# A minibinder on the strands of a *Capnocytophaga gingivalis* sugar-binding protein

A tyrosine, able both to pack with its ring and to form hydrogen bonds, stands among the nonpolar side chains of a site on a sugar-binding protein from *Capnocytophaga gingivalis*. This part of the target is built mostly of β-strands and also offers several charged groups. An 85-residue minibinder meets it chiefly with two helices and the loop between them. All structures and binding outcomes here are computed predictions, not measurements.

Target sequence: MGYGQGVIKPPKWKETELRGEVKSIKIKTALYPMQKQVYPSLKKIERKPSVVLTDTYFFDKEGIPISFSIDKDVQLSFSYEYNQEDRIIRRISENTALSYQEETIYKYDLKNNLIEISTKGKSQEKLDKYELTYNAKNQLIERIRTQYKQQDTLRSQHCYLYDVQGHILEETISNFNPSEDHWKVIQVIRYQYNEKGNVIGQKELNNMGGGVYLPREYCYTYTYDSQGNYLTQIEYHVYGKRKEKVKVIEREIEYY

Starting binder sequence: SIETAEAVIPLNNGDTLEVKMRGTPEALEEFEEEVALLELHLEIHKENESKGSLKGLPFVVVAYKKRFRKLAKKTGSELEIKRVS

Predicted structure:
């Protein structure tokens, strides 16, 4: 059985669910700086990453996340409350040594679609809220996030279009402009997938203002373990007939 | 030789984190590395927000404030951290 984390499950446009009884995942992420228009020598020189970090997630046998660690120094622990249908309705995320706590509340519609996620800090201050809307096929078509500041809010919107196979074909991202009382599109993304449901191509149009959109293109390659979970993802920035490595994710996956 | 470095780091909620350290060049090199790590975590969080991130922005910020304070104490450096809404 896959993990039952009770958080927003992403659409199958970028990431698939973990397969098997995962105990832990150690994720090493390396960023490679984008090279300026440097004229390459014919020598093949392996580029060093500029930044490397490691995060570790731990799960129980039911696949529910129980903790998260940043570079083994700092750990966030999770505890959960369930409704009568065994769906998560509340999560506490905490680190007592740092006096940190978040409370997350999950709400569902009559079809058991997740329609709201709200998070409060230790002093009950609102942190953020997600509002989720579905089409008649129970596919997520709109996600609105509200982030709370002391005197203000920031709101963003993601809208999704699907192909006939149920994969996300296009995502439109907008920010709310309160002075104009209007949603402003900031990005449109179109996706391509491999047979395992992982994204292998991503074409973006980024709004620069004034009716000008800047295109960016990425592609991805993967290696996998015997359970079908990826061990390596390489992200390339594509320009013309060339591509340049910009990010590598390596995962070490431990099973029960 | 005592020098000063400053980082102004946009947070995912629109706030900024301003971090200033005064210390030796060696201490400031470590400071630069810590800033780069924080920026990477924030970038990863931005990507994960569409997936209902398991970790919130406040926790990442709290964790890194601790890391900056440890670095300052370790190196005998002066440290100022300010969050601007």

The tyrosine is the target's Y100. Each step mutates the parent sequence, meaning the best binder up to that point.

## 1. F59V

If F59V were made, binding would probably be severely compromised. In the parent sequence, F59 on helix 2 rests against target F68, I70, V74, L76 and Y100, and its backbone forms a hydrogen bond with Y100. With valine, the binder cannot be placed reliably. A short, branched side chain is plausibly unable to span this hydrophobic patch.

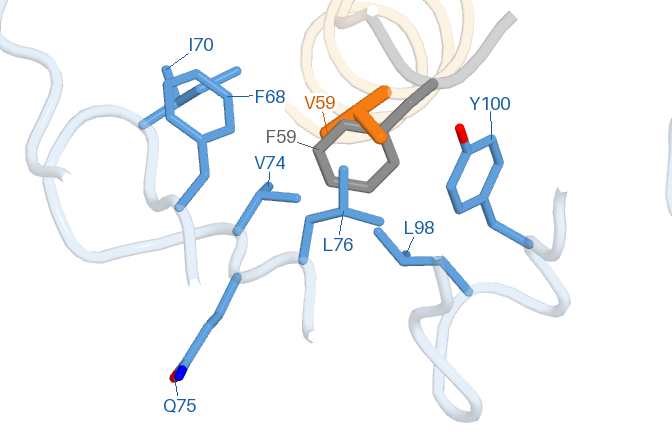
F59V, with the old side chain in gray, the new in orange, and target residues including F68, V74, L76 and Y100 in blue. These views use one predicted model apiece and draw its polar contacts as dashes; the description keeps to bonds found in a majority of the models.

## 2. L37K and L54P

In the L37K/L54P variant, the predicted interaction is greatly strengthened. On binder helix 1, L37 touches target L53, whereas K37 lies against target V51 and forms a salt bridge with D71. In the binder's loop, L54 contacts target Y57 and P65, while P54 finds no lasting partner. Binder F59 also loses its backbone hydrogen bond.

The new charge pair may help, and proline may stiffen the loop, but their contributions cannot be separated. Both mutations enter the parent sequence.

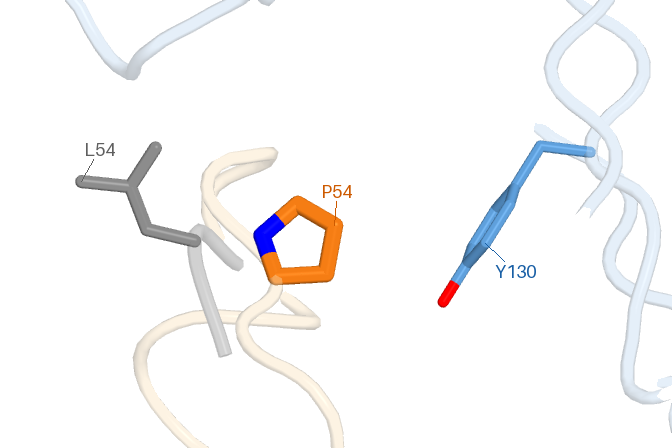
L54P near target Y130, with the old binder superimposed on the new pose.

## 3. K37Y and K51I

Benchmarked against the parent sequence, the K37Y/K51I variant ranks far lower for predicted binding. Binder Y37 still touches target V51 but cannot form the salt bridge with D71. Farther along helix 1, K51 only grazes the target, while I51 reaches its I117, Y130, L132 and R143.

Two backbone hydrogen bonds appear, but the salt bridges from binder E47 to target K247 and from binder R67 to target D73 vanish. Lost charge pairing may outweigh the added packing, although neither mutation can be blamed alone.

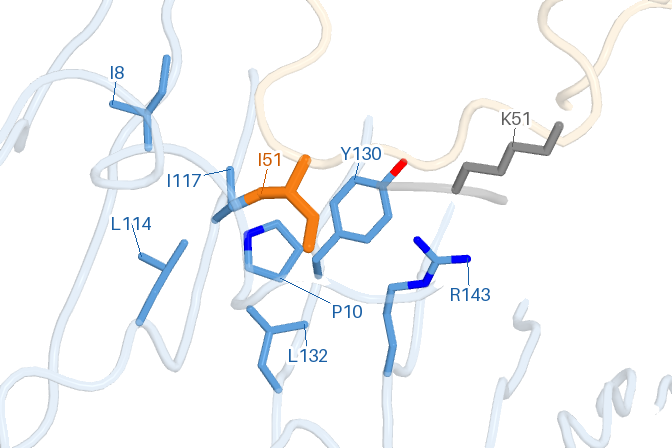
K51I near target I117, Y130, L132 and R143, with the old binder superimposed on the new pose.

## 4. K66H

The K66H variant's predicted affinity is about maintained. On binder helix 2, histidine leans on target L98 as lysine does, suggesting that this contact does not need lysine in particular. Binder V62 and Y64 gain contacts with target Y100 and I70, respectively, without evident benefit. The parent sequence keeps K66.

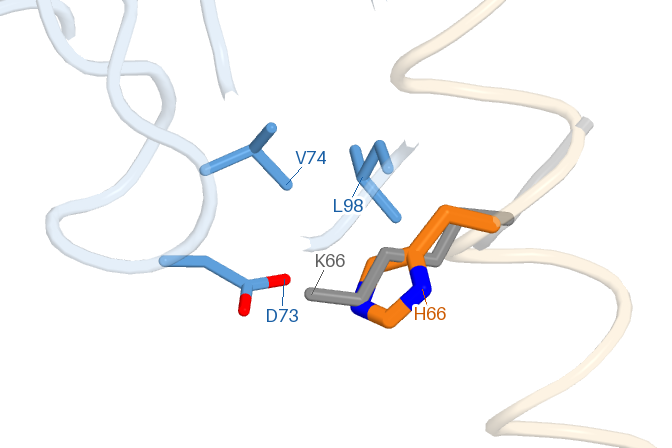
K66H beside target D73, V74 and L98.

## 5. Y64Q

If Y64Q were made, binding would probably be compromised. Y64, on binder helix 2, only brushes target I70, and glutamine makes no persistent contact. So small a contact change does not explain the decline. The ring might instead support the binder's own fold.

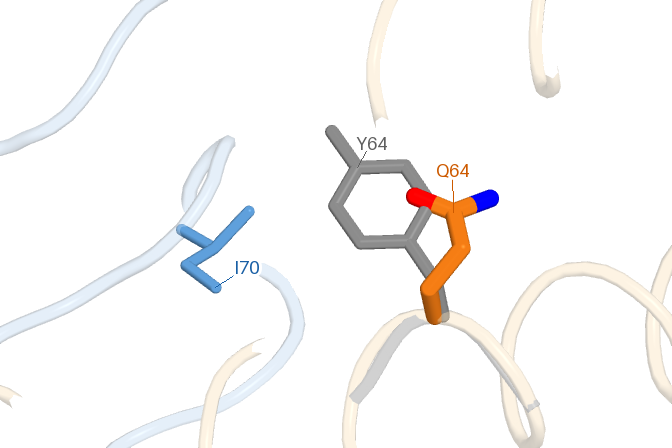
Y64Q beside target I70.

## 6. K51G and P58E

In the K51G/P58E variant, the modelled interaction is roughly preserved. Binder position 51 trades glancing contacts with target Y3 and E15 for similarly faint ones with I117 and Y130. On helix 2, P58 skims target Y100, E102 and L127, whereas E58 settles against L127.

Binder S50 now meets target P10, and the backbone of binder G52 forms a hydrogen bond with target R91. These additions bring no clear net gain, and neither mutation is kept.

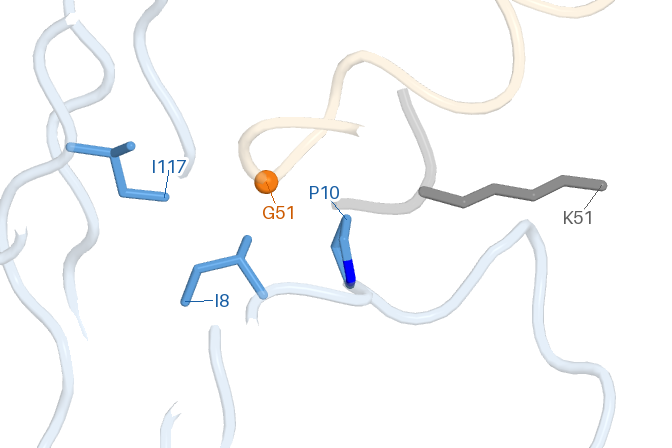
K51G near target I8, P10 and I117, with the old binder superimposed on the new pose.

## 7. K55A

Compared with the parent sequence, K55A ranks about equally for predicted binding. The binder's loop lysine pairs with target D55 and lies against F68. Alanine keeps only the F68 contact, while binder K66 gains a salt bridge with target D73. Either the original bridge contributes little or the new one compensates. The parent sequence is unchanged.

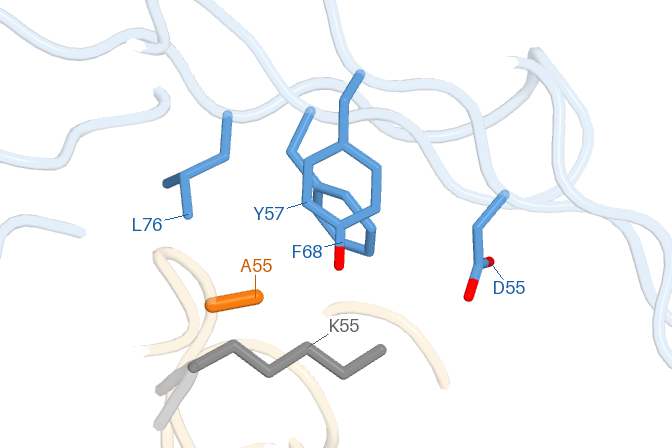
K55A among target D55, Y57, F68 and L76.

## 8. F59R

The F59R variant's predicted affinity falls sharply. Binder F59 sits against target F68, V74, L76 and Y100, but arginine yields no trustworthy model of the complex. Length alone seems insufficient here, probably because burying a charge among these side chains is costly.

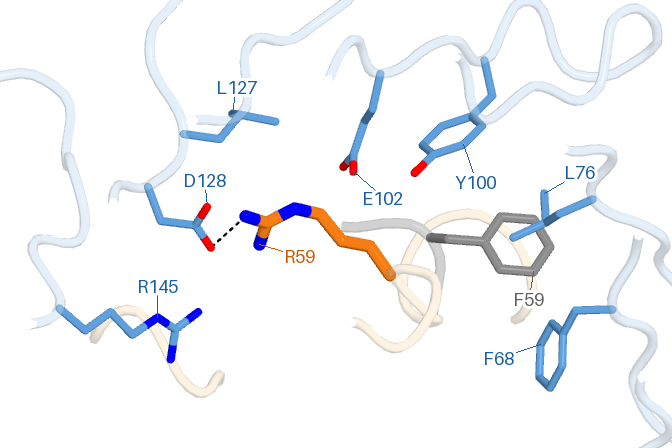
F59R with target F68, L76, Y100, E102 and D128.

## 9. F59Q

If F59Q were made, binding would probably be much weaker. Glutamine retains contact with target L76 and Y100 but loses F68 and V74. Binder K55 also leaves target F68, and binder E49 no longer nestles against target R145. Together with valine and arginine, this suggests that the patch needs a broad nonpolar surface such as the phenylalanine ring.

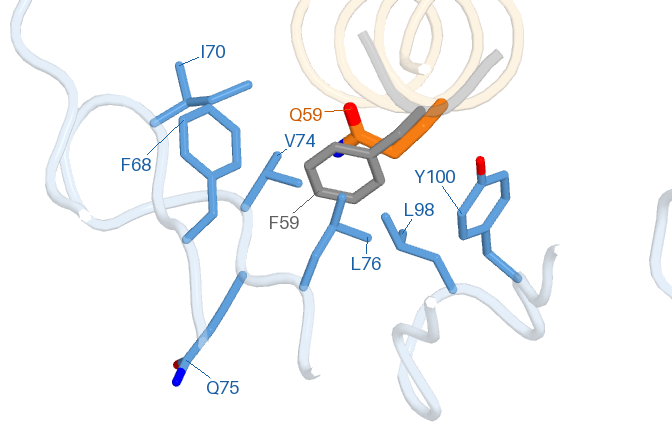
F59Q among target F68, V74, L76 and Y100.

## 10. A36Q

In the A36Q variant, the computed interaction is weakened. Both side chains touch target V51 from binder helix 1, but the variant loses the packing of binder E49 against target R145. The larger residue may shift a helix that alanine allows to sit close, and A36 stays.

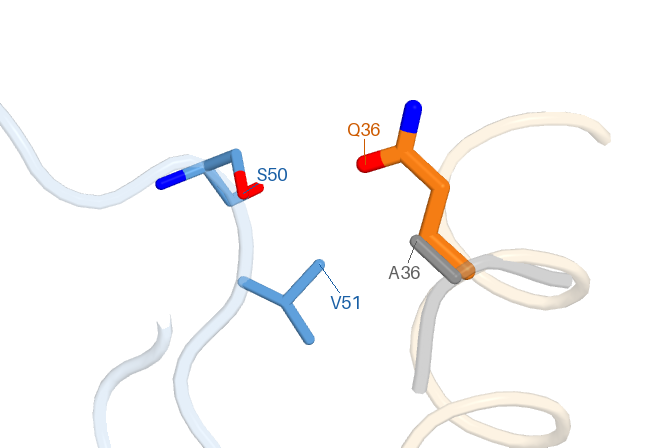
A36Q beside target S50 and V51.

## 11. K55V

Benchmarked against the parent sequence, K55V ranks higher for predicted binding. Valine gives up the salt bridge with target D55, keeps the contact with F68 and adds one with Y57. Next to it in the binder's loop, P54 now presses against target R91.

Alanine also removes the charge, with no gain, so the benefit likely comes from valine's fit against the two aromatic rings. K55V joins the parent sequence.

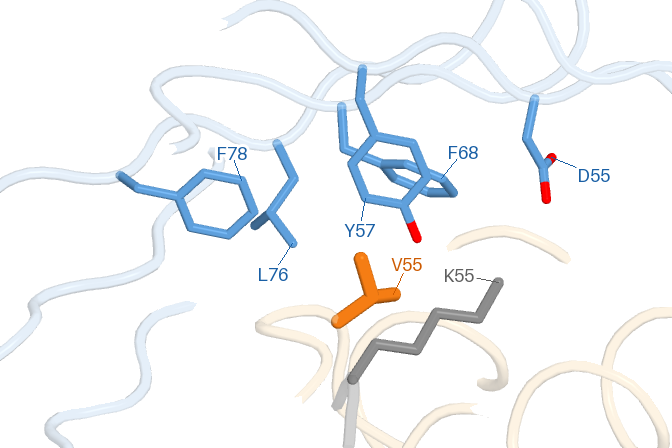
K55V among target D55, Y57, F68, L76 and F78.

## 12. V55F

The V55F variant's predicted affinity decreases. Phenylalanine keeps the contact with target F68 but exchanges Y57 for L76. Binder P54 loses target P65 and R91, and binder E49 loses its hydrogen bond to target Y130. New contacts from binder P58 and R67 do not make up the difference. The ring may be too bulky for the loop to stay seated, and V55 is retained.

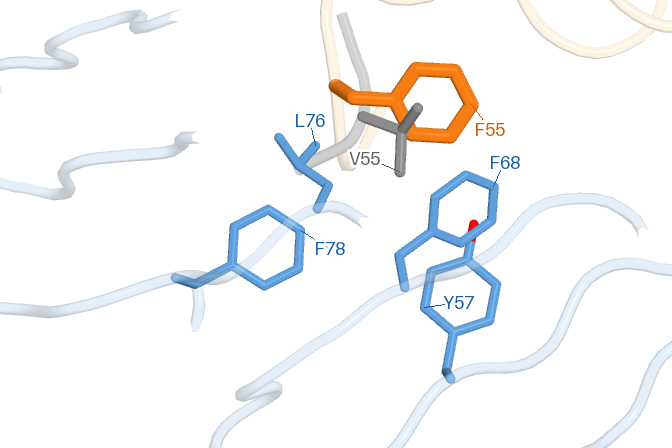
V55F among target Y57, F68, L76 and F78.

## 13. K66Y

If K66Y were made, binding would probably be little changed. Tyrosine keeps the contact with target L98 and adds V74, and binder V62 and R67 also gain packing. However, binder E47 and E49 lose their polar links to target K247 and Y130. As with histidine, the position appears tolerant, and the mutation is not carried forward.

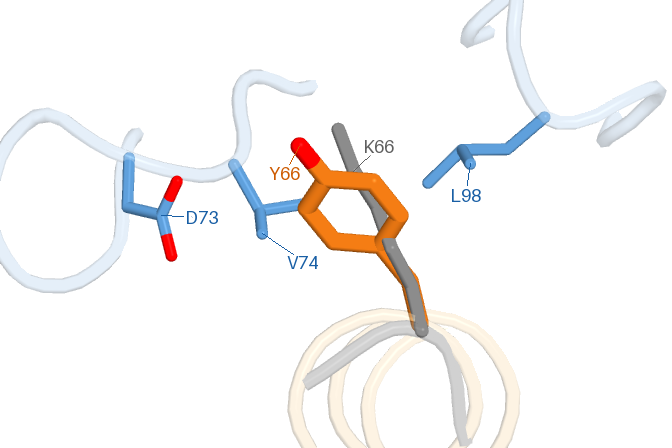
K66Y beside target D73, V74 and L98.

## 14. V60L

In the V60L variant, the predicted interaction is essentially preserved. V60, on binder helix 2, has no regular target partner, and leucine just reaches target I70. Binder F59 regains its backbone hydrogen bond and V62 and R67 gain packing, while binder P54 loses target R91. The position seems peripheral, so V60 remains.

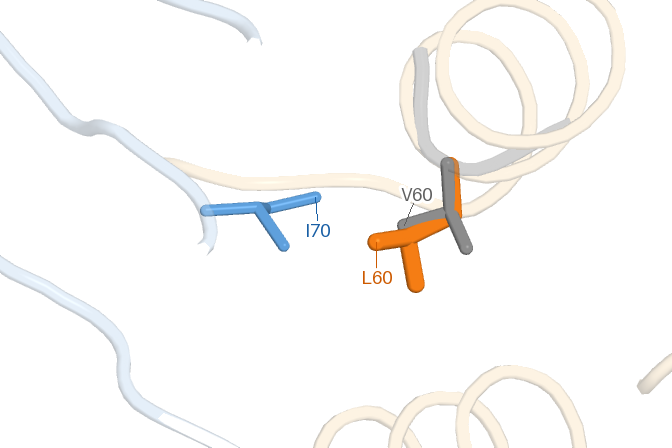
V60L beside target I70.

## The resulting design

The best design is that of step 11. It carries L37K, L54P and K55V, and is predicted to bind far better than the start, with a confidently modelled interface.

Final binder sequence: SIETAEAVIPLNNGDTLEVKMRGTPEALEEFEEEVAKLELHLEIHKENESKGSPVGLPFVVVAYKKRFRKLAKKTGSELEIKRVS

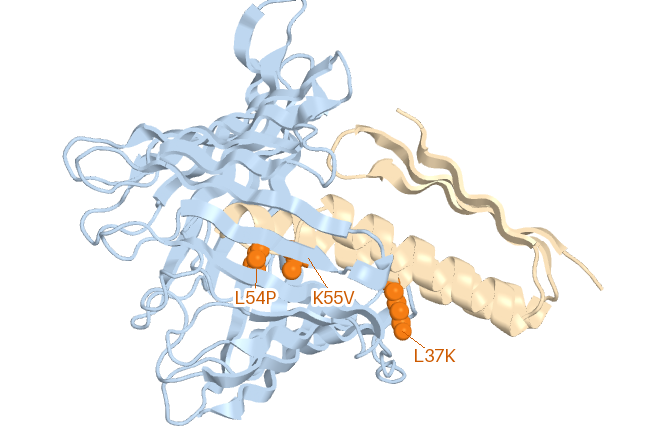
The whole final complex, with the target in pale blue, the binder in pale orange, and side chains that differ from the start as orange spheres.

## What this target wants from a binder

The predictions favor phenylalanine at binder position 59, against target F68, V74, L76 and Y100, and a medium-sized nonpolar residue, valine, at 55, against target Y57 and F68. They also favor binder K37, which pairs with target D71, together with P54 in the loop, though these two are supported only as a pair. Binder A36 and Y64 are each preferred to glutamine, while positions 60 and 66 tolerate the replacements tried.

Binder L40 and H41 cover the strands around target L53, and binder D15, E47, E49, R67 and K70 supply salt bridges, although no step tests these positions directly.

The predictions argue against a small, polar or charged side chain at binder position 59, an aromatic ring in place of V55, added bulk at 36, and K37Y combined with K51I. Extra contacts alone do not reliably improve predicted binding, especially when they displace existing ones.